User: What is the target?

Reply: It is ArsD, a bacterial metallochaperone that delivers arsenite to an efflux pump.

User: Here is its sequence: MSKVSLYEPAMCCDTGVCGPGVDTELLRVSSIIQTLEKTDGVEVERFNLTGNPGAFVENAKIGELLQSKGADILPVVLLDGEIVKMAGYPSNEEFSVYTGINFSEGKKEQQANNCCSPSSGCC

The starting design is a 63-residue minibinder: SRSLRLLREVERMAEEIRRRVSDPEKIRAFEEAVEYFRREVRKGAPVELYFIVIKIIFEEFLQ

A model of the two together, with the target as the first chain:
């Protein structure tokens, strides 16, 4: 069982869309996370500063990094509680290494017209 | 107490967000984070790191 934890910067929604644009990197990552959520043998969790402030405090490694280095260390990825990536999202290849699932071919569905929650004005 | 002092600062930040930020989703997101902070203060939790998190959000939203 692999556990992947993603700690993300402040945002108004999970897709990172806070305006008319679409962030294709966040769409790629969201697609991978959705795949991992459906995958046996992998546990995945995702936290951002605005939606999940407690998660950043409850993990001592993350809290210490924020306290000493500030928000520029985000996003941070943990694999089984150990930091494997900072200051950037993993590539498809890196996600494949973390999880044993092949994402390296770059054939992930992207939902180009996704927006934040239905109740938000960020779309 | 120190927790109440930090809470007053967080409330002041929320007022400034409402005044200076035009994106209603950012305002709502900040206010939800503030409510989380209030709950932690009510529980008597140590809140200094929660305050750092709120301050980071505040600075990001005012850029």
């Amino acid at each position: 069982m692999s556990k992947v934890s993603l700690y993300e910067p402040a945002m108004c929604c999970d897709t990172g869309v806070c305006g008319p644009g679409v962030d294709t990197e966040l769409l790629r990552v969201s697609s991978i996370i959705q795949t991992l959520e459906k995958t046996d043998g992998v546990e995945v969790e995702r936290f951002n500063l605005t939606g999940n402030p407690g998660a950043f405090v409850e993990n001592a490694k993350i809290g210490e990094l924020l306290q000493s280095k500030g928000a520029d260390i985000l996003p941070v990825v943990l694999l089984d509680g150990e930091i494997v990536k900072m200051a950037g999202y993993p590539s498809n290849e890196e996600f494949s290494v973390y999880t044993g699932i092949n994402f390296s071919e770059g054939k992930k569905e992207q939902q180009a017209n996704n927006c934040c929650s239905p109740s938000s004005g960020c779309c | 107490s120190r927790s109440l002092r930090l809470l007053r600062e967080v409330e002041r930040m929320a007022e400034e967000i409402r005044r200076r930020v035009s994106d209603p989703e950012k305002i709502r997101a900040f206010e939800e984070a503030v409510e989380y902070f209030r709950r932690e203060v009510r529980k008597g939790a140590p809140v200094e790191l929660y305050f750092i998190v709120i301050k980071i959000i505040f600075e990001e939203f005012l850029q």

Where does it sit?

Reply: The structures and outcomes here all reflect a model's picture of the interface, not laboratory measurements. The binder's third helix lies across the target's helical residues P53, V57, G63, L66 and Q67 and reaches its loop residues A10, L49 and T50. The binder's second helix touches target C12, P53 and G54. Each new design is compared with the reference, the best one so far, beginning with this one.

User: Does the binder mutation pair I56F/E60Q disrupt association with the target?

Reply: No, it is predicted to promote association. In the third helix, I56 touches only target L66, while the larger phenylalanine also reaches G70 and A71. E60 barely grazes target A71, whereas glutamine rests against A10 and hydrogen bonds to its backbone. The broader ring and the neutral amide may both help, though their effects can't be separated. This design becomes the reference.

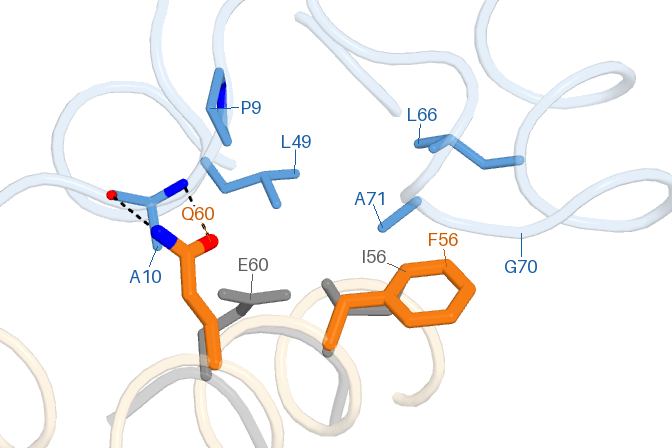
I56F/E60Q near target A10, L66, G70 and A71, with old side chains in gray, new ones in orange and target residues in blue. Each close-up shows one of several predicted models, with close polar atoms joined by dashes; the text goes by what most predictions agree on, which may be fewer bonds.

User: Tell me if I57L/Q60T compromises binding.

Reply: Yes, predicted binding is severely compromised, and the model cannot place the binder reliably. In the reference, I57 nestles against target A10, L49 and T50. Leucine branches differently, and threonine may be too short to make Q60's hydrogen bond, but either could be responsible.

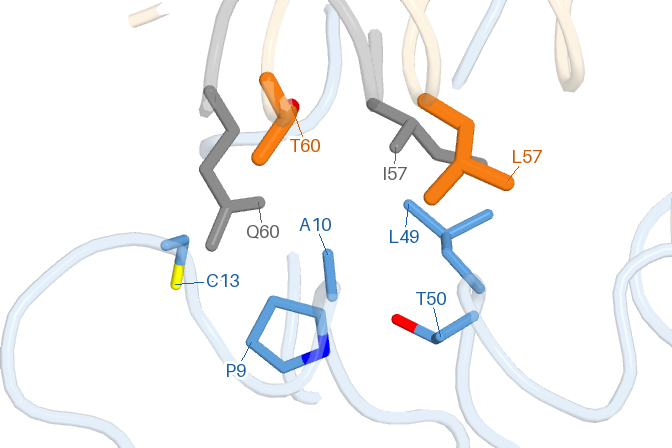
I57L/Q60T beside target A10, L49 and T50.

User: Does E25D/A29M improve affinity?

Reply: No, predicted affinity drops. Both mutations are in the second helix. E25 rests on target C12, which the shorter aspartate hardly reaches. A29 only brushes target M11 and T50, and methionine meets C12 instead. Binder F61 also loses target A10, so the added bulk may shift the fit against this loop.

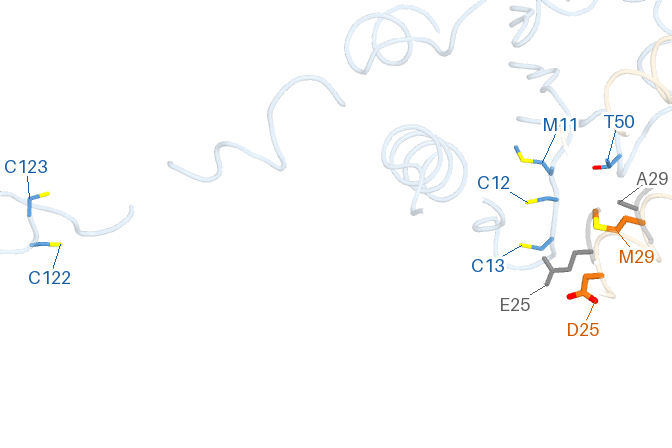
E25D/A29M near target M11, C12 and T50.

User: Does L49E/F61I disrupt association?

Reply: Yes, the predicted disruption is large, leaving no dependable binding position. In the reference, binder L49 covers target V57, G63 and Q67, while binder F61 covers A10 and T50. Putting a charge against valine and shrinking an aromatic side chain could each weaken one end of the helix's footprint.

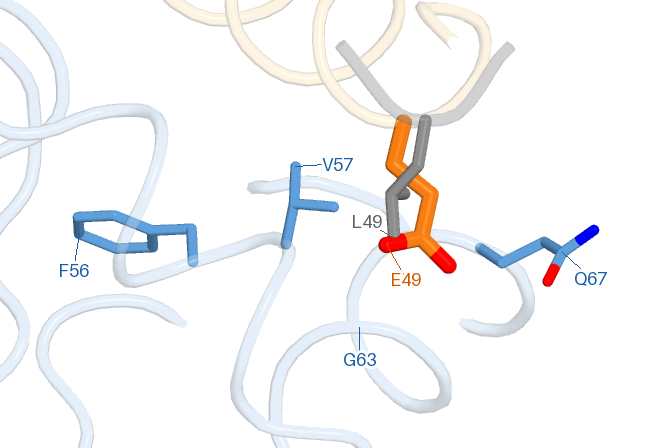
L49E beside target V57, G63 and Q67.

User: Tell me if Y36H/Y50Q compromises binding.

Reply: Yes, modelled binding is far weaker, and the arrangement of the complex becomes uncertain. Y36, in the second helix, lies on target P53 and G54, and Y50, in the third, meets target V57. Both replacements are smaller and more polar, which probably suits this largely nonpolar surface poorly.

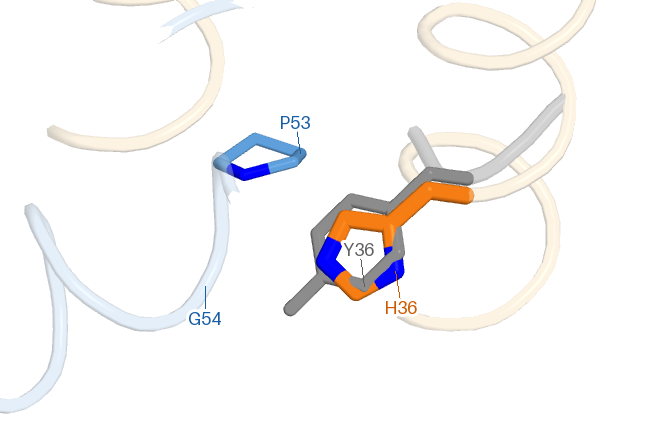
Y36H beside target P53 and G54.

User: Does E25W/L49I improve affinity?

Reply: No, affinity is expected to fall. Tryptophan touches target C12 just as E25 does, and isoleucine keeps binder L49's partners, target V57, G63 and Q67. With the same neighbors before and after, the contacts don't explain the decline.

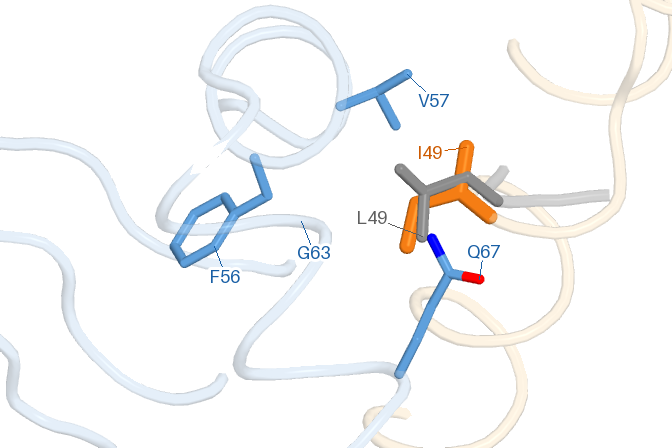
L49I next to target V57, G63 and Q67.

User: Does I57L/F61I disrupt association?

Reply: Yes, association is badly disrupted in the prediction, with no trustworthy placement. Binder I57 and F61 sit a helical turn apart and share target A10 and T50 in the reference. Both replacements are hydrophobic, which suggests that shape matters here as well as oiliness.

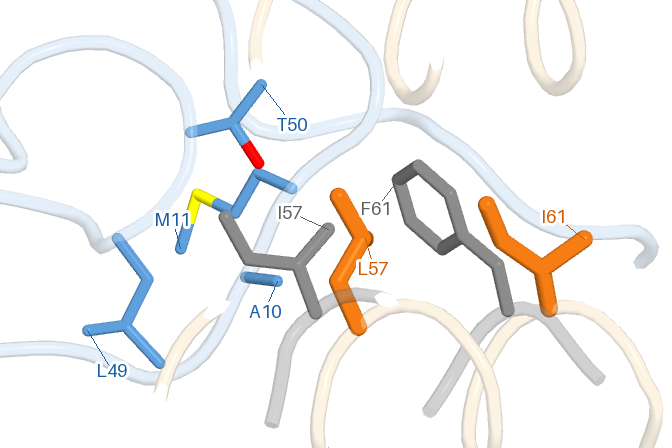
I57L/F61I with target A10, M11, L49 and T50.

User: Tell me if R28L/Y36M compromises binding.

Reply: Yes, predicted binding is weaker. R28, in the second helix, only skims target G121 and C122, and leucine finds no lasting partner. Methionine keeps Y36's contact with target P53 but gives up G54, perhaps because a flat ring covers proline and glycine better. Binder E25 also loses target C12, and F61 loses A10.

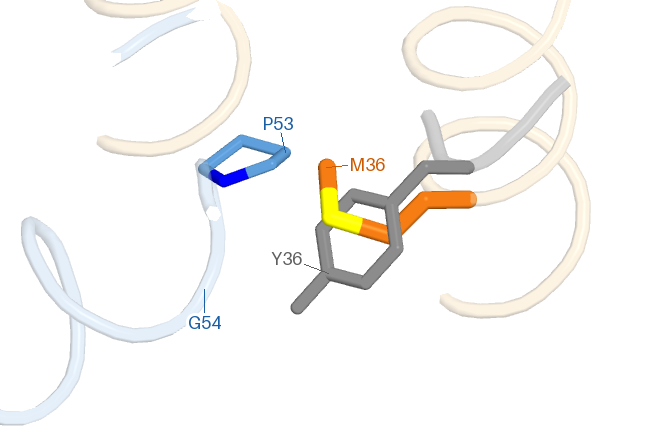
Y36M next to target P53 and G54.

User: Does E25D/Q60L improve affinity?

Reply: No, computed affinity drops sharply, and the binder has no reliable position. Aspartate shortens the side chain that reaches target C12, and leucine cannot make Q60's hydrogen bond to the A10 backbone. Loosening both holds on one loop may be too much.

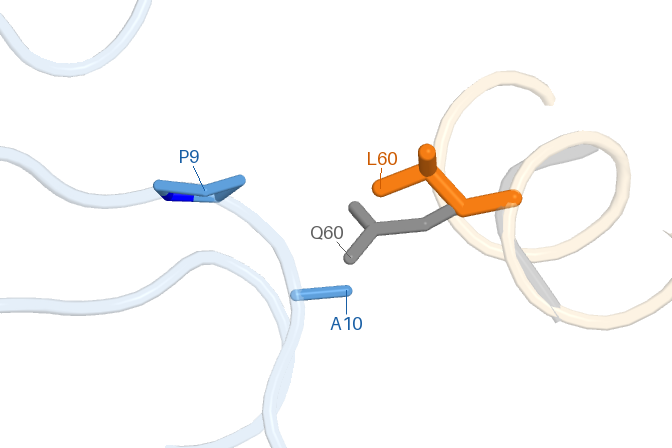
Q60L near target P9 and A10, with the variant laid onto the earlier design's pose.

User: Does E25A/L49E disrupt association?

Reply: Yes, it is predicted to disrupt it severely, with no clear docking. Alanine removes most of the side chain that meets target C12, and glutamate puts a charge where binder L49 covers target V57. Both designs containing L49E fare very poorly, which casts suspicion on it without isolating it.

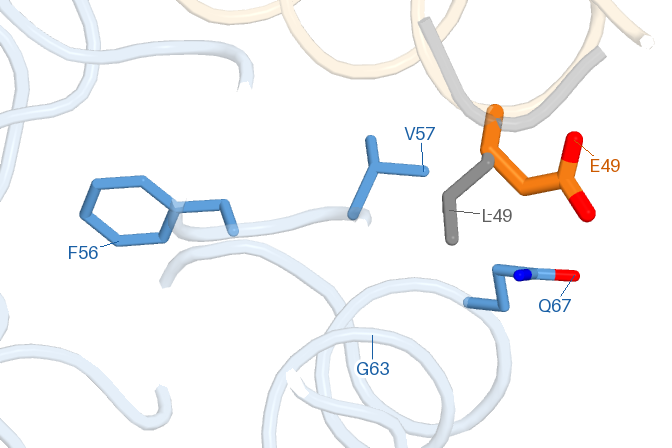
L49E with target F56, V57, G63 and Q67.

User: Tell me if Q60R/F61Y compromises binding.

Reply: Yes, binding is expected to suffer greatly, and the model settles on no convincing complex. Both original residues touch target A10, and F61 also meets T50. Arginine brings length and charge, while tyrosine adds a hydroxyl, and the loop may lack room for one or both.

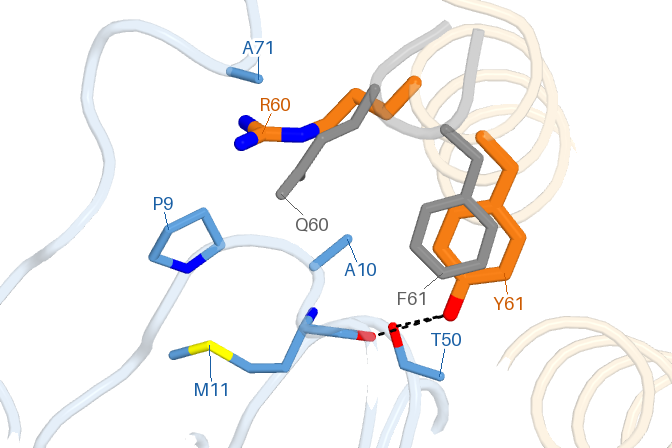
Q60R/F61Y near target A10, M11 and T50.

User: Does A29G/Y36N improve affinity?

Reply: No, predicted affinity falls steeply, and the placement is unreliable. A29 has only a light touch on target M11 and T50, but glycine tends to destabilize helices. Asparagine removes the ring that covers target P53 and G54. Either loss could matter.

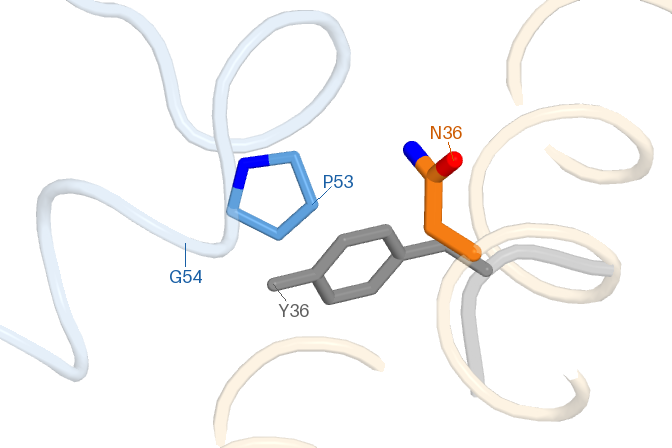
Y36N facing target P53 and G54.

User: Does Y50L disrupt association?

Reply: No, predicted association is strongly promoted. Binder Y50 touches only target V57, whereas leucine fits against both P53 and V57. Binder I52 slips away from target Q67, yet this single mutation still gives a large gain. A compact hydrocarbon probably matches the proline and valine better than a long ring with a polar tip, or the glutamine seen earlier. This design is the new reference.

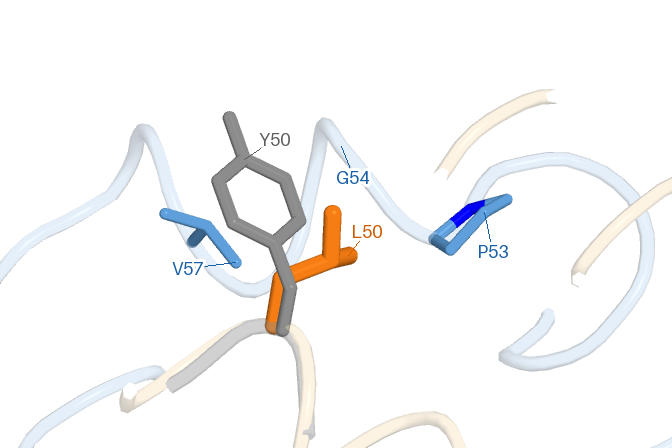
Y50L beside target P53, G54 and V57.

User: Tell me if L49K/I57E compromises binding.

Reply: Yes, modelled binding is heavily compromised, with no credible position for the binder. Lysine replaces the leucine on target V57, G63 and Q67, and glutamate replaces the isoleucine on target A10, L49 and T50. Burying charges without opposite charges nearby is costly, which may explain the result.

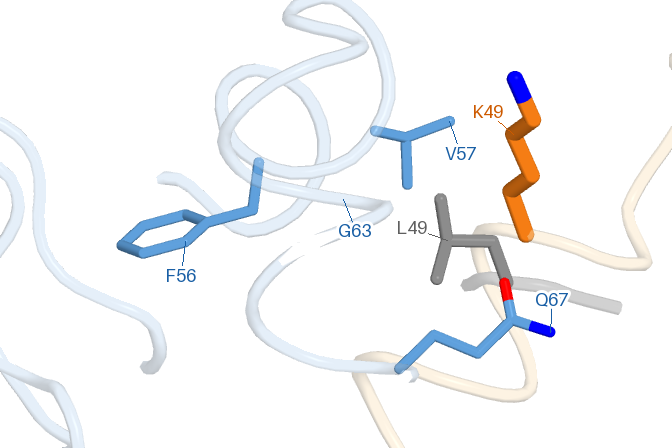
L49K near target V57, G63 and Q67.

User: Does I57S/Q60L improve affinity?

Reply: No, computed affinity drops. Serine gives up I57's contacts with target A10 and L49, but stays against T50 and hydrogen bonds to it. Leucine touches target P9 and A10 without Q60's backbone hydrogen bond. Binder V53 gains target F56, while binder E25 loses C12 and A29 loses its contact with T50. The new hydrogen bond apparently doesn't offset the losses.

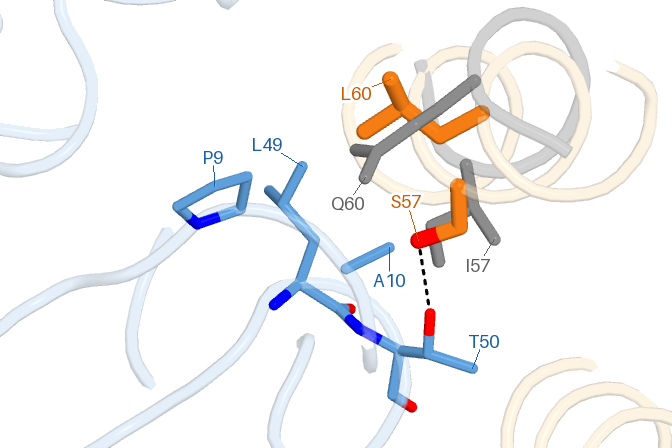
I57S/Q60L with target P9, A10, L49 and T50.

User: Does I57L/Q60F disrupt association?

Reply: Yes, the prediction shows a large disruption. Leucine keeps target L49 and T50 but loses A10. Phenylalanine touches target A10 and M11 but cannot supply Q60's hydrogen bond. Binder I52 regains target Q67, but E25, A29 and Y36 lose target C12, T50 and P53, respectively. The bulky ring may be pushing the second helix away.

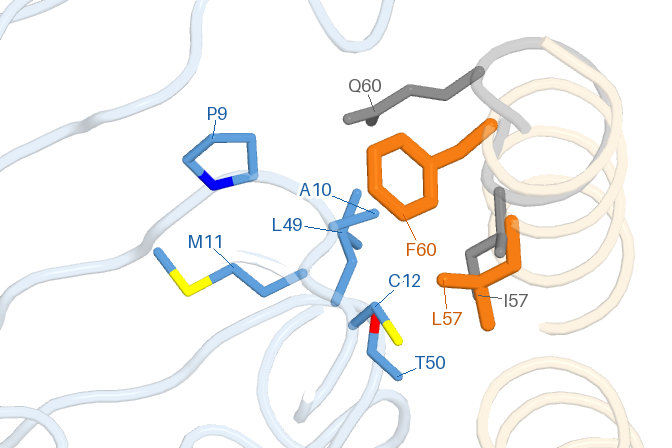
I57L/Q60F among target A10, M11, L49 and T50.

User: Tell me if I52M/I57S compromises binding.

Reply: It doesn't; it is predicted to strengthen it. In the third helix, I52 hardly reaches target Q67, while the longer, flexible methionine lies against both L66 and Q67. Serine loses I57's contact with target A10 but touches target L49 and T50, hydrogen bonding to T50. Binder V53 gains target F56 and I54 gains P53, although A29 loses T50 and binder L49 loses G63.

Since I57S also appears in a weaker design, the difference may lie in keeping Q60, adding M52, or both. This design becomes the reference.

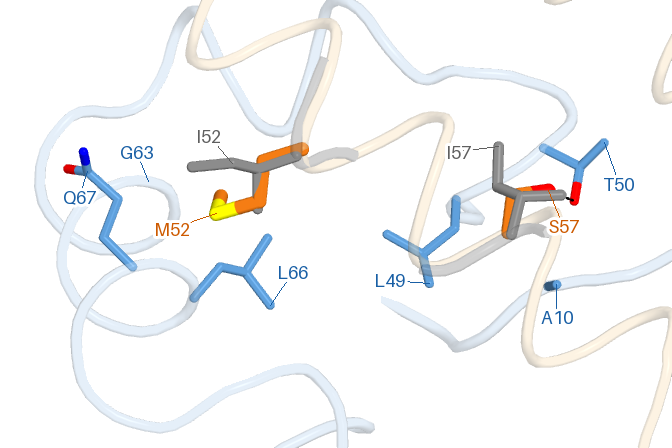
I52M/I57S near target L49, T50, L66 and Q67.

User: Which design is best overall?

Reply: That one, carrying Y50L/I52M/I56F/I57S/E60Q. Its interface is confidently modelled, and its predicted binding is far better than the starting design's. Its sequence is: SRSLRLLREVERMAEEIRRRVSDPEKIRAFEEAVEYFRREVRKGAPVELLFMVIKFSFEQFLQ

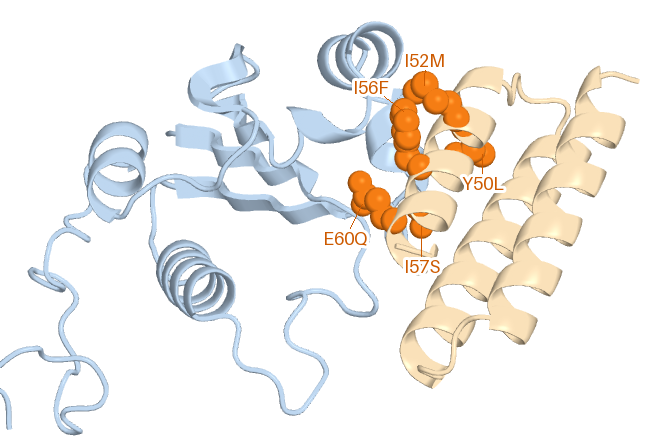
The final complex, with the target in pale blue, the binder in pale orange and side chains that differ from the start as orange spheres.

User: What does this target want from a binder?

Reply: The predictions favor a largely nonpolar third helix against the target's helical surface. Binder L49 and L50 cover target V57, and binder L50, V53 and I54 gather around P53. Binder M52 reaches target L66 and Q67, and binder F56 spreads over L66, G70 and A71. Compact leucine at binder position 50 has the clearest support, because it is the only mutation made alone.

At the target's loops, the predictions favor neutral hydrogen bonding: binder Q60 to the A10 backbone and, in the right company, S57 to T50. Beside them, binder F61 covers A10, M11 and T50. From the second helix, the Y36 ring lies on target P53 and G54, while E25, K26 and A29 meet C12.

They disfavor charges at binder positions 49 and 57, leucine at 57, a polar replacement at 50, and the replacements tried for E25, Y36, Q60 and F61. These cautions all come from paired mutations, so the blame on any one residue remains an inference.